A proline in a loop of the target, a polymerase beta nucleotidyltransferase domain-containing protein, sits at the center of this site, with the target's N-terminal segment alongside. The starting design is an 80-residue minibinder that faces both with a four-stranded sheet. All structures and effects described here are predictions from models, and none has been checked by experiment.

Target sequence: MPDISQVFETSIRKVKAAVLQTFEDDDVKIVLFGSRARGNAHCTSDIDIGILPQDSCDRKKITALRADLEEMNIPYTVDLVDLSTVSGDFRQKVLDEGEVWKDSISCK

Starting binder: SNKEFVKRVFELVEREGKYLSDEELKKKIMELAKEFRELVEEIYVVRKKNRIFIIILFKDFVLLLQYDTKKKKFFLEKLQ

Backbone model:
């Protein structure tokens, strides 16, 4: 039986691929968080993605990725959050509830 | 497989989509579905800035339609 979750699964696969490729050579932690990570998302809920660089990150990458995601053929809003700029309490909440897409283990 | 139904949905969205509420647009698409004898189970309308997405659920597949009002282009993806 088809349902809206098939649209989400196709969409999140595209988002994850783009995010991981963008930061392939960076030492960053990437997590899916919010209602999508908690498993209580509304069918139209945003896709919230946290990025935590372990050292300085080229912020132009984040800006460019936001633009690419805006152009993507998906019916969801993607929020990219630079976790180095948020409060410590919020950062910890995100890391506690988040689904890890990329660990901080550096490939380069 | 119903190319004429999809064509009529795109014409509706292009002509009226930015002026109709989500519920009005959903209602008109359901009327088209009845006209073409398409067995639609559910419709979702999603609007993002310059783009209107129509998600049409059938028994065995999903149609994801998008109209980009800035580029004046249509996109169609079939999901199963």
């Amino acid at each position: 039986m088809p349902d809206i979750s098939q649209v989400f699964e196709t969409s999140i696969r595209k988002v994850k691929a783009a995010v991981l490729q963008t930061f392939e050579d960076d030492d960053v932690k990437i997590v899916l968080f919010g209602s999508r990570a908690r498993g209580n998302a509304h069918c139209t809920s945003d896709i919230d993605i946290g990025i935590l660089p372990q050292d300085s990150c080229d912020r132009k990458k984040i800006t460019a990725l936001r633009a690419d995601l805006e152009e993507m053929n998906i019916p969801y809003t993607v929020d990219l959050v630079d976790l180095s700029t948020v409060s410590g309490d919020f950062r910890q909440k995100v890391l506690d509830e988040g689904e890890v897409w990329k660990d901080s283990i550096s490939c380069k | 497989s119903n190319k004429e139904f999809v064509k009529r949905v795109f014409e509706l969205v292009e002509r009226e989509g930015k002026y109709l509420s989500d519920e009005e647009l959903k209602k008109k698409i359901m009327e088209l579905a009845k006209e073409f004898r398409e067995l639609v189970e559910e419709i979702y309308v999603v609007r993002k800035k310059n783009r209107i997405f129509i998600i049409i659920l059938f028994k065995d597949f999903v149609l994801l339609l998008q109209y980009d009002t800035k580029k004046k282009k249509f996109f169609l993806e079939k999901l199963q």

The proline is target P75, surrounded by binder V46, K48, F53, I55 and L64. Around this largely nonpolar patch, binder K49, K71 and E77 form salt bridges with target E70, E71 and K14, respectively. Every edit is to the binder and is made on the parent, meaning the best design so far.

Design 1 is K49E+V62G. Loop residue K49 pairs with target E70, while V62 on strand 3 grazes target P2, D3, Q6 and V7. The calculation disfavors the pair and finds no reliable pose. Glutamate may repel E70 and glycine may loosen the strand, but their effects cannot be separated.

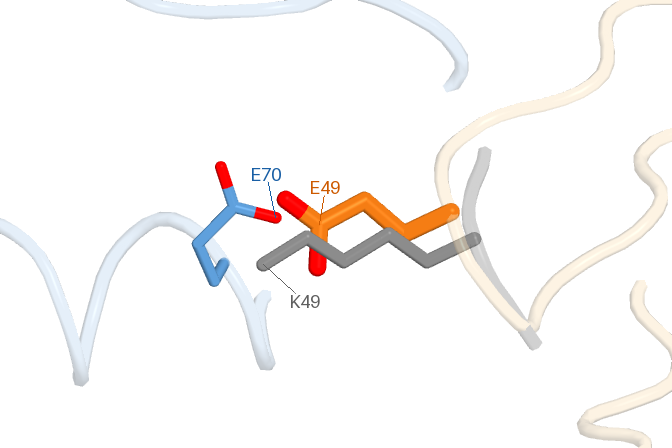
K49E beside target E70, with the old side chain in gray, the new one in orange and the target in blue. These views use one predicted model apiece and draw its polar contacts as dashes; a bond that most other predictions lack is treated as absent in the text.

Design 2, F5Y+F36H, changes a phenylalanine in each of the binder's first two helices, neither in steady contact with the target. Predicted affinity is essentially unchanged, and the parent stays. The new rings make no lasting contact either, which probably explains why they are tolerated.

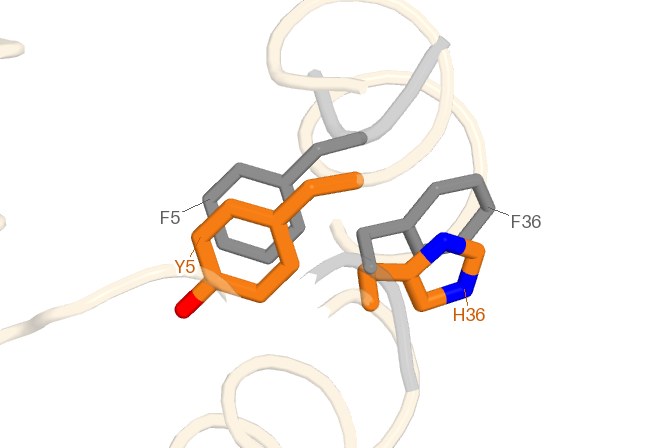
F5Y+F36H, with no target residue near enough to draw.

Design 3 is K48E+R51M. K48 on strand 1 hydrogen-bonds to the backbone of target I74 and Y76, and R51 on strand 2 to that of target E70 and M72. The edits are predicted to weaken binding, and no dependable pose emerges. Backbone carbonyls need hydrogen-bond donors, so a likely cause is that neither new side chain supplies one.

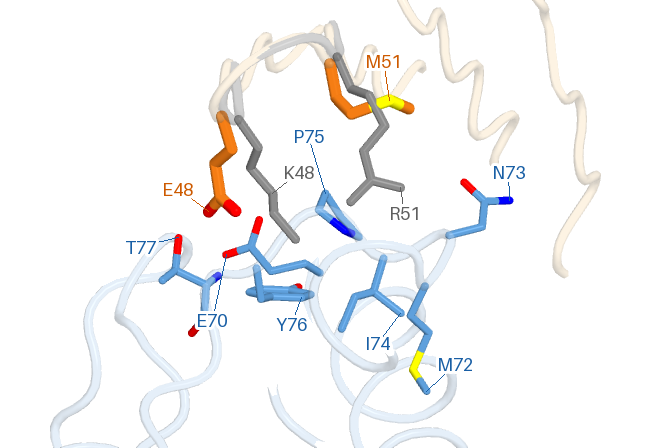
K48E+R51M laid onto the parent's pose, near target E70, M72, I74 and Y76.

Design 4, L57I+F58M, alters strand 2, where L57 rests against target D3 and F58 brushes target P2. Predicted affinity increases, and this becomes the parent. Both new residues keep the old contacts, while binder F75 now packs against target N73. Beta-branched isoleucine may suit the strand better, though the local contacts do not explain the gain or assign it to either edit.

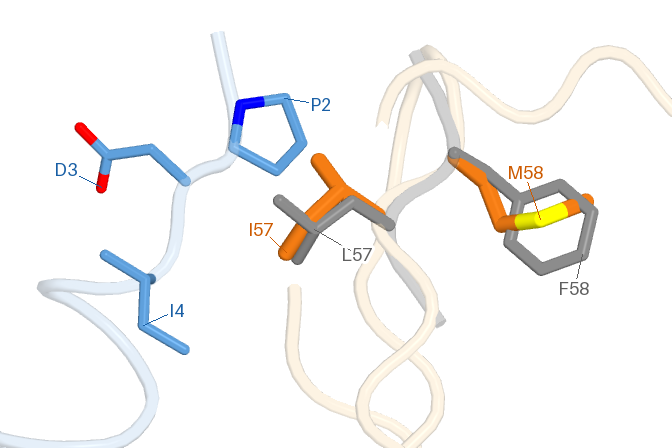
L57I+F58M beside target P2, D3 and I4.

Design 5 is I55M+F75Y. I55 on strand 2 nestles among target I4, V7 and P75, and F75 on strand 4 lies against target N73. The combination is predicted to be severely damaging, and the binder cannot be placed with confidence. Flexible methionine may fit the nonpolar patch less well than isoleucine, although the tyrosine hydroxyl could also interfere.

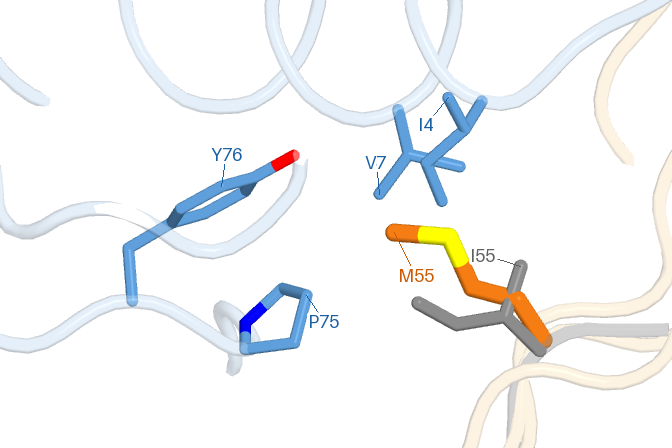
I55M superimposed on the parent's pose, with target I4, V7, P75 and Y76.

Design 6, K49R+D60G, edits two loops. K49 forms the salt bridge with target E70, and D60 skims target P2. This design is disfavored by the calculation. R49 only grazes E70, and G60 stays marginal. The lost salt bridge is a plausible cause, suggesting that positive charge alone is not enough here, but glycine could also make its loop too mobile.

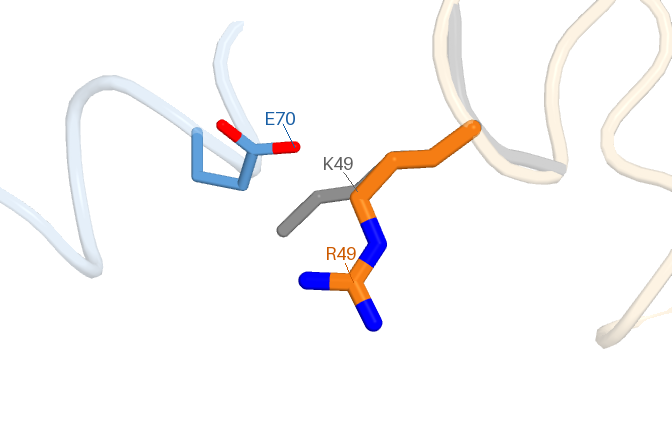
K49R next to target E70.

Design 7 is E41R+V62I. E41 on strand 1 leans on target M1, and V62 only just reaches target P2, D3, Q6 and V7. The pair is predicted to be advantageous and is carried forward. R41 keeps the M1 contact and adds a hydrogen bond to the P2 backbone, while I62 settles against P2, Q6 and V7. A long donor and an extra methyl group may each help close gaps at the target's N-terminus.

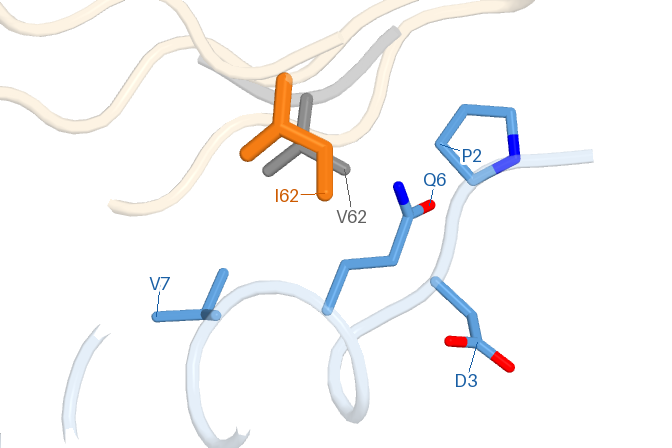
V62I among target P2, D3, Q6 and V7.

Design 8 is R51Q+Q66A+D68N. In the parent, R51 forms a salt bridge with target E70 and bonds to the backbone of target E70, E71 and M72. On strand 3, Q66 hydrogen-bonds to target N73 and D68 has no steady partner. Predicted affinity increases greatly, making this the new parent.

Q51 bonds to both the M72 backbone and N73, while A66 grazes N73 and N68 grazes E71. Alanine may make room for Q51 to take over at N73, and removing the aspartate's charge may ease repulsion from E71. No single edit can be credited, but the set gains despite giving up a salt bridge.

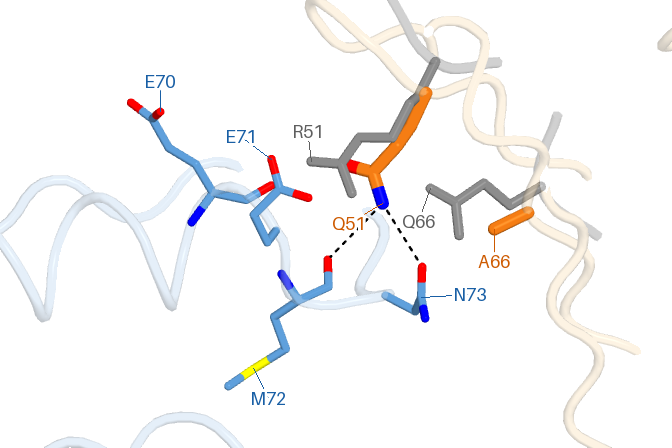
R51Q+Q66A facing target E70, E71, M72 and N73.

Design 9 is V46W+M58F. V46 on strand 1 sits against target P75, and M58 lightly touches target P2. Predicted affinity decreases. W46 spreads across target I4, C43, T44, P75 and Y76, and F58 remains peripheral. Binder K48 gains packing against P75, but Q51 loses its bond to target M72. The large ring may buy its contacts by disturbing the fit along the target's loop.

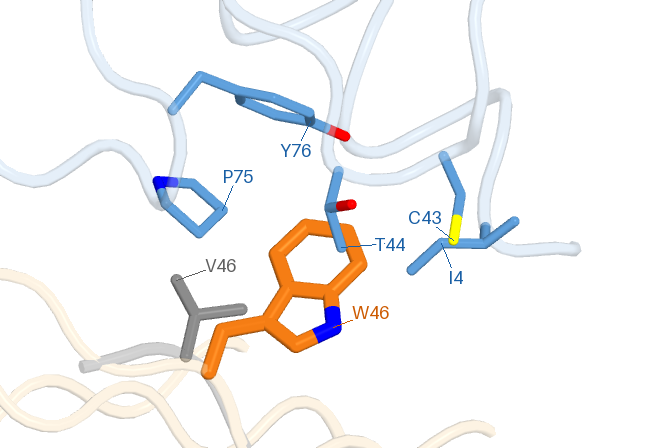
V46W with target I4, C43, T44, P75 and Y76.

Design 10, I62V+A66Q, restores two starting residues. In the parent, I62 lies against target P2, D3, Q6 and V7, and A66 brushes target N73. The calculation strongly disfavors the reversal. V62 makes only glancing contacts, although binder I57 picks up P2. Q66 does not recover its hydrogen bond, and Q51 loses its bonds to target M72 and N73. Looser packing and crowding between the glutamines may both contribute.

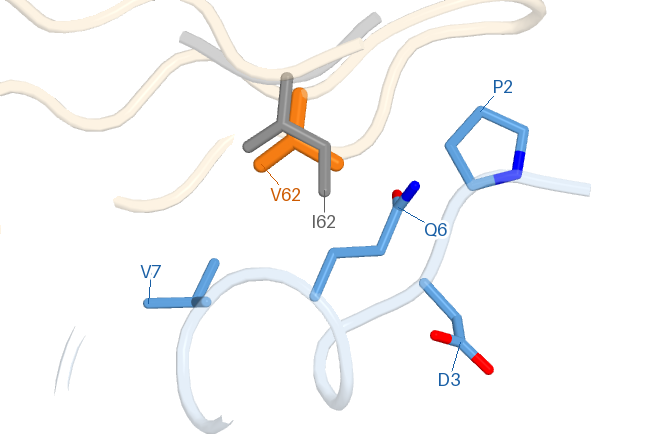
I62V opposite target P2, D3, Q6 and V7.

Design 11 is R41T+E77K. R41 engages target M1 and the P2 backbone, and E77 on strand 4 pairs with target K14. These edits are predicted to weaken binding sharply. T41 has no steady contact, K77 merely grazes target T10, and Q51 loses its bond to target M72. Threonine is probably too short, while lysine puts like charges where the salt bridge was.

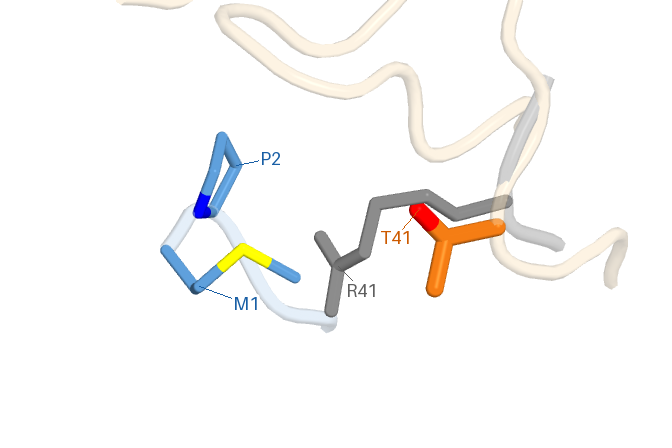
R41T near target M1 and P2.

Design 12 is K48H+I55F+K59F. K48 bonds to the backbone of target I74 and Y76, I55 contacts target I4, V7 and P75, and loop residue K59 skims target P2. Predicted affinity decreases steeply, with no trustworthy pose. Histidine may lack the reach of lysine, and phenylalanine at 55 may overfill the center of the interface.

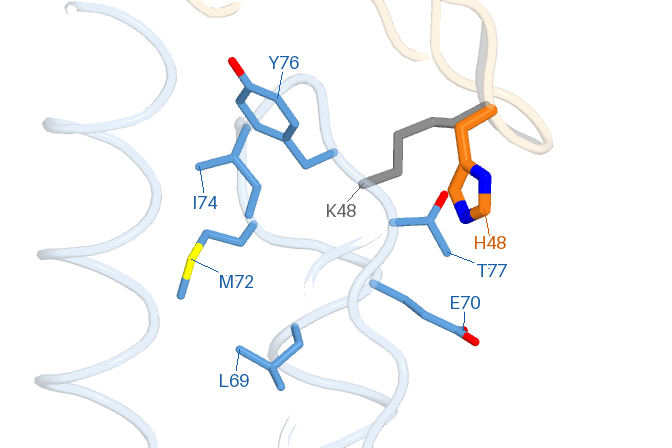
K48H placed on the parent's pose, with target residues including M72, I74 and Y76.

Design 13 introduces three valines, F53V+I57V+F61V. F53 on strand 2 covers target N73, I74 and P75. I57 grazes target P2, D3 and I4, and loop residue F61 grazes P2. The set is predicted to be highly damaging, and the binder's placement becomes uncertain. Loss of the broad ring at 53 is a reasonable suspect, though it is not isolated here.

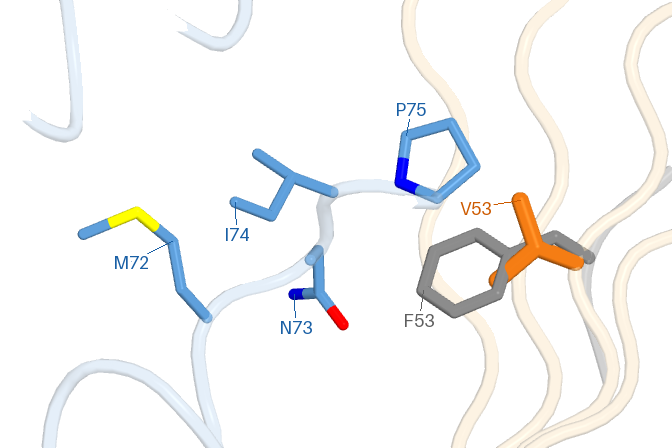
F53V overlaid on the parent's pose, beside target M72, N73, I74 and P75.

Design 14 is D60E+I62V+F75E. D60 is at the fringe of target P2, I62 contacts target P2, D3, Q6 and V7, and F75 rests on target N73. The calculation disfavors this design. E60 stays marginal, V62 packs only against P2, and E75 hardly reaches N73, though binder A66 now meets it. Reduced nonpolar packing at 62 and 75 is the likely cost.

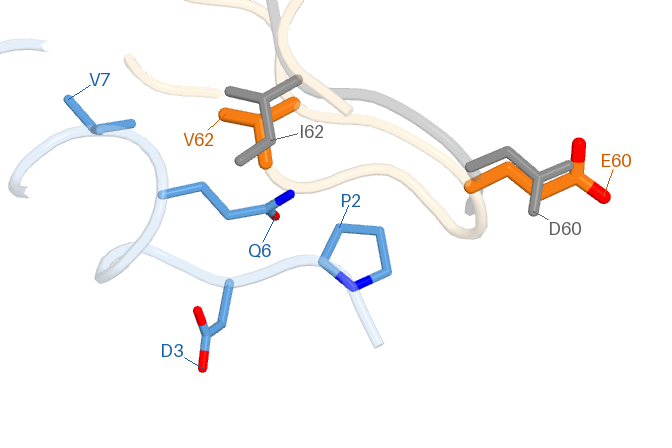
I62V+D60E alongside target P2, D3, Q6 and V7.

Design 15 is R41F+V46W. R41 touches target M1 and bonds to the P2 backbone, while V46 abuts target P75. Binding is predicted to weaken greatly. F41 retains M1 but cannot donate the hydrogen bond. W46 makes the same wide contacts as in design 9, and binder I62 loses its packing against target Q6. Again, the tryptophan may be unsettling other parts of the interface.

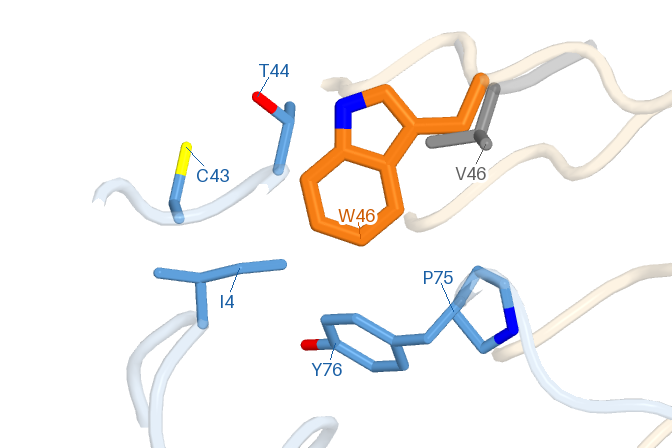
V46W amid target I4, C43, T44, P75 and Y76.

Design 16 is F53W+I57Y. F53 spans target N73, I74 and P75, and I57 lightly meets target P2, D3 and I4. Predicted affinity decreases. W53 keeps the packing and adds a bond to the I74 backbone, while Y57 grazes target I4 and C43.

The pose also shifts. Binder Y44 and V46 leave target I4 and P75 for target T44, binder K48 gains target E70, and R41 loses its bond to P2. The larger rings probably push the sheet out of position, outweighing the new hydrogen bond.

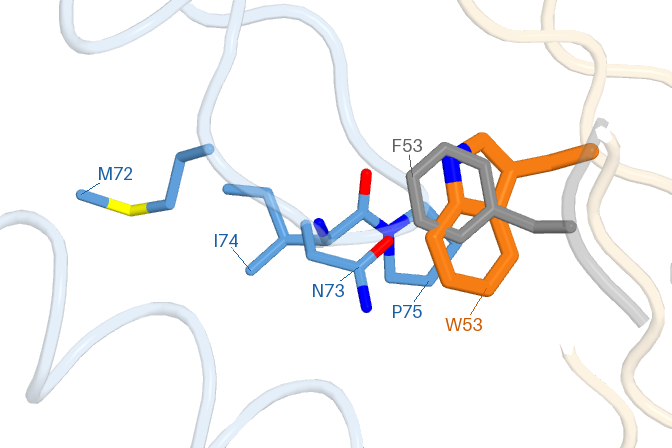
F53W against target M72, N73, I74 and P75.

Design 17, D60Y+E77Y, replaces two acidic residues: D60, which brushes target P2, and E77, the partner of target K14. It is heavily disfavored by the calculation and yields no reliable pose. Tyrosine cannot replace the salt bridge, so together with design 11 this suggests that negative charge matters at 77, although both designs carry another edit.

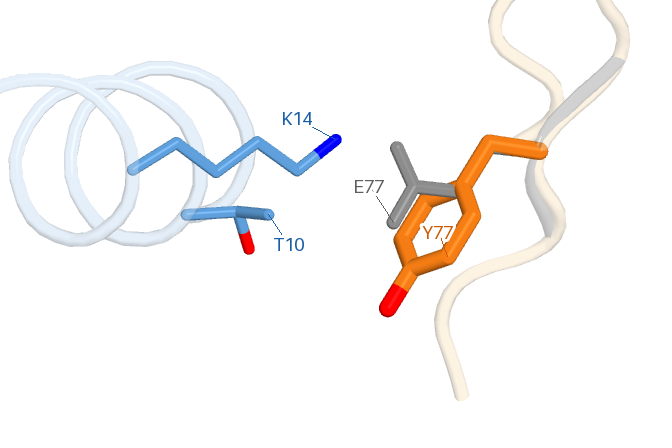
E77Y laid onto the parent's pose, near target T10 and K14.

Design 18, Y44I+K48F, changes strand 1, where Y44 lies on target I4 and K48 bonds to the backbone of target I74 and Y76. The predicted damage is large, and no pose can be trusted. Phenylalanine offers the backbone no donor, and isoleucine may fall short of I4. Either could be responsible.

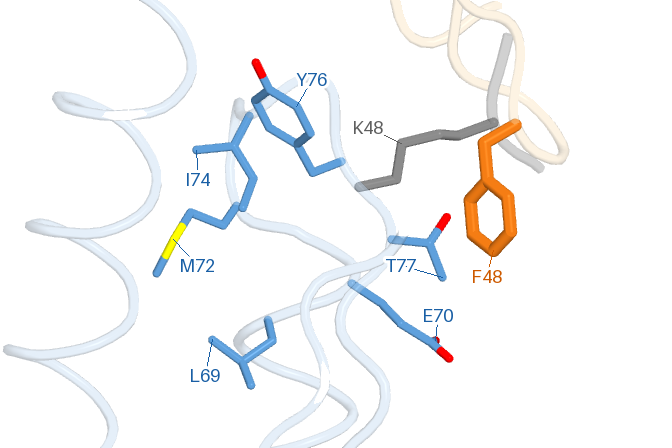
K48F superimposed on the parent's pose, with target residues including E70, I74 and Y76.

Design 19 is Q51D+F53I+F61W. Q51 bonds to target M72 and N73, F53 covers target N73, I74 and P75, and F61 skims target P2. The edits are predicted to weaken binding severely. D51 only grazes target E70, I53 retains just P75, and W61 stays peripheral. The likely reasons are an acid replacing a donor beside the target's glutamates and thinner coverage of its loop.

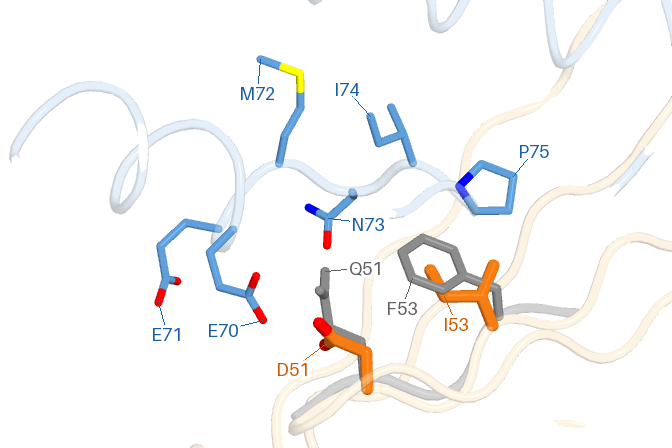
F53I+Q51D along target E70 through P75.

The best design overall is design 8, which the calculation strongly favors over the start and models with a confident interface. It carries E41R+R51Q+L57I+F58M+V62I+Q66A+D68N.

Final binder: SNKEFVKRVFELVEREGKYLSDEELKKKIMELAKEFRELVREIYVVRKKNQIFIIIIMKDFILLLAYNTKKKKFFLEKLQ

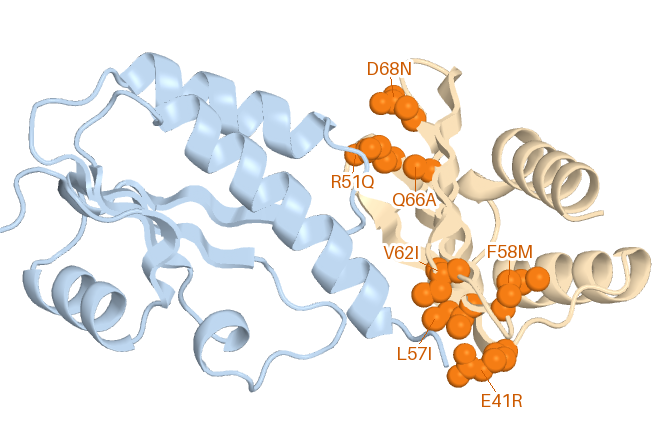
The final complex, with the target in pale blue, the binder in pale orange and side chains that differ from the start as orange spheres.

Because the edits come in groups, preferences at single positions are inferences. The predictions favor a closely fitted nonpolar center, with binder V46, F53, I55 and L64 around target P75: compact, branched side chains at 46 and 55, and a phenyl ring at 53. Binder Y44, I62 and L79 extend this packing over the target's N-terminal helix, with isoleucine preferred to valine at 62, and binder F75 covers target N73.

Around that center, the predictions favor donors that reach the target's backbone: binder K48 for I74 and Y76, R41 for P2, and Q51 for M72. Q51 also bonds to target N73, and does so with a small residue at binder position 66 and a neutral one at 68. At the rim, the favored design keeps lysines at 49 and 71, the latter paired with target E71, and glutamate at 77 opposite target K14. The changes to avoid are removing those donors, reversing rim charges, shrinking the side chain at 53 and adding bulk to the center, which is disfavored even when it creates new contacts.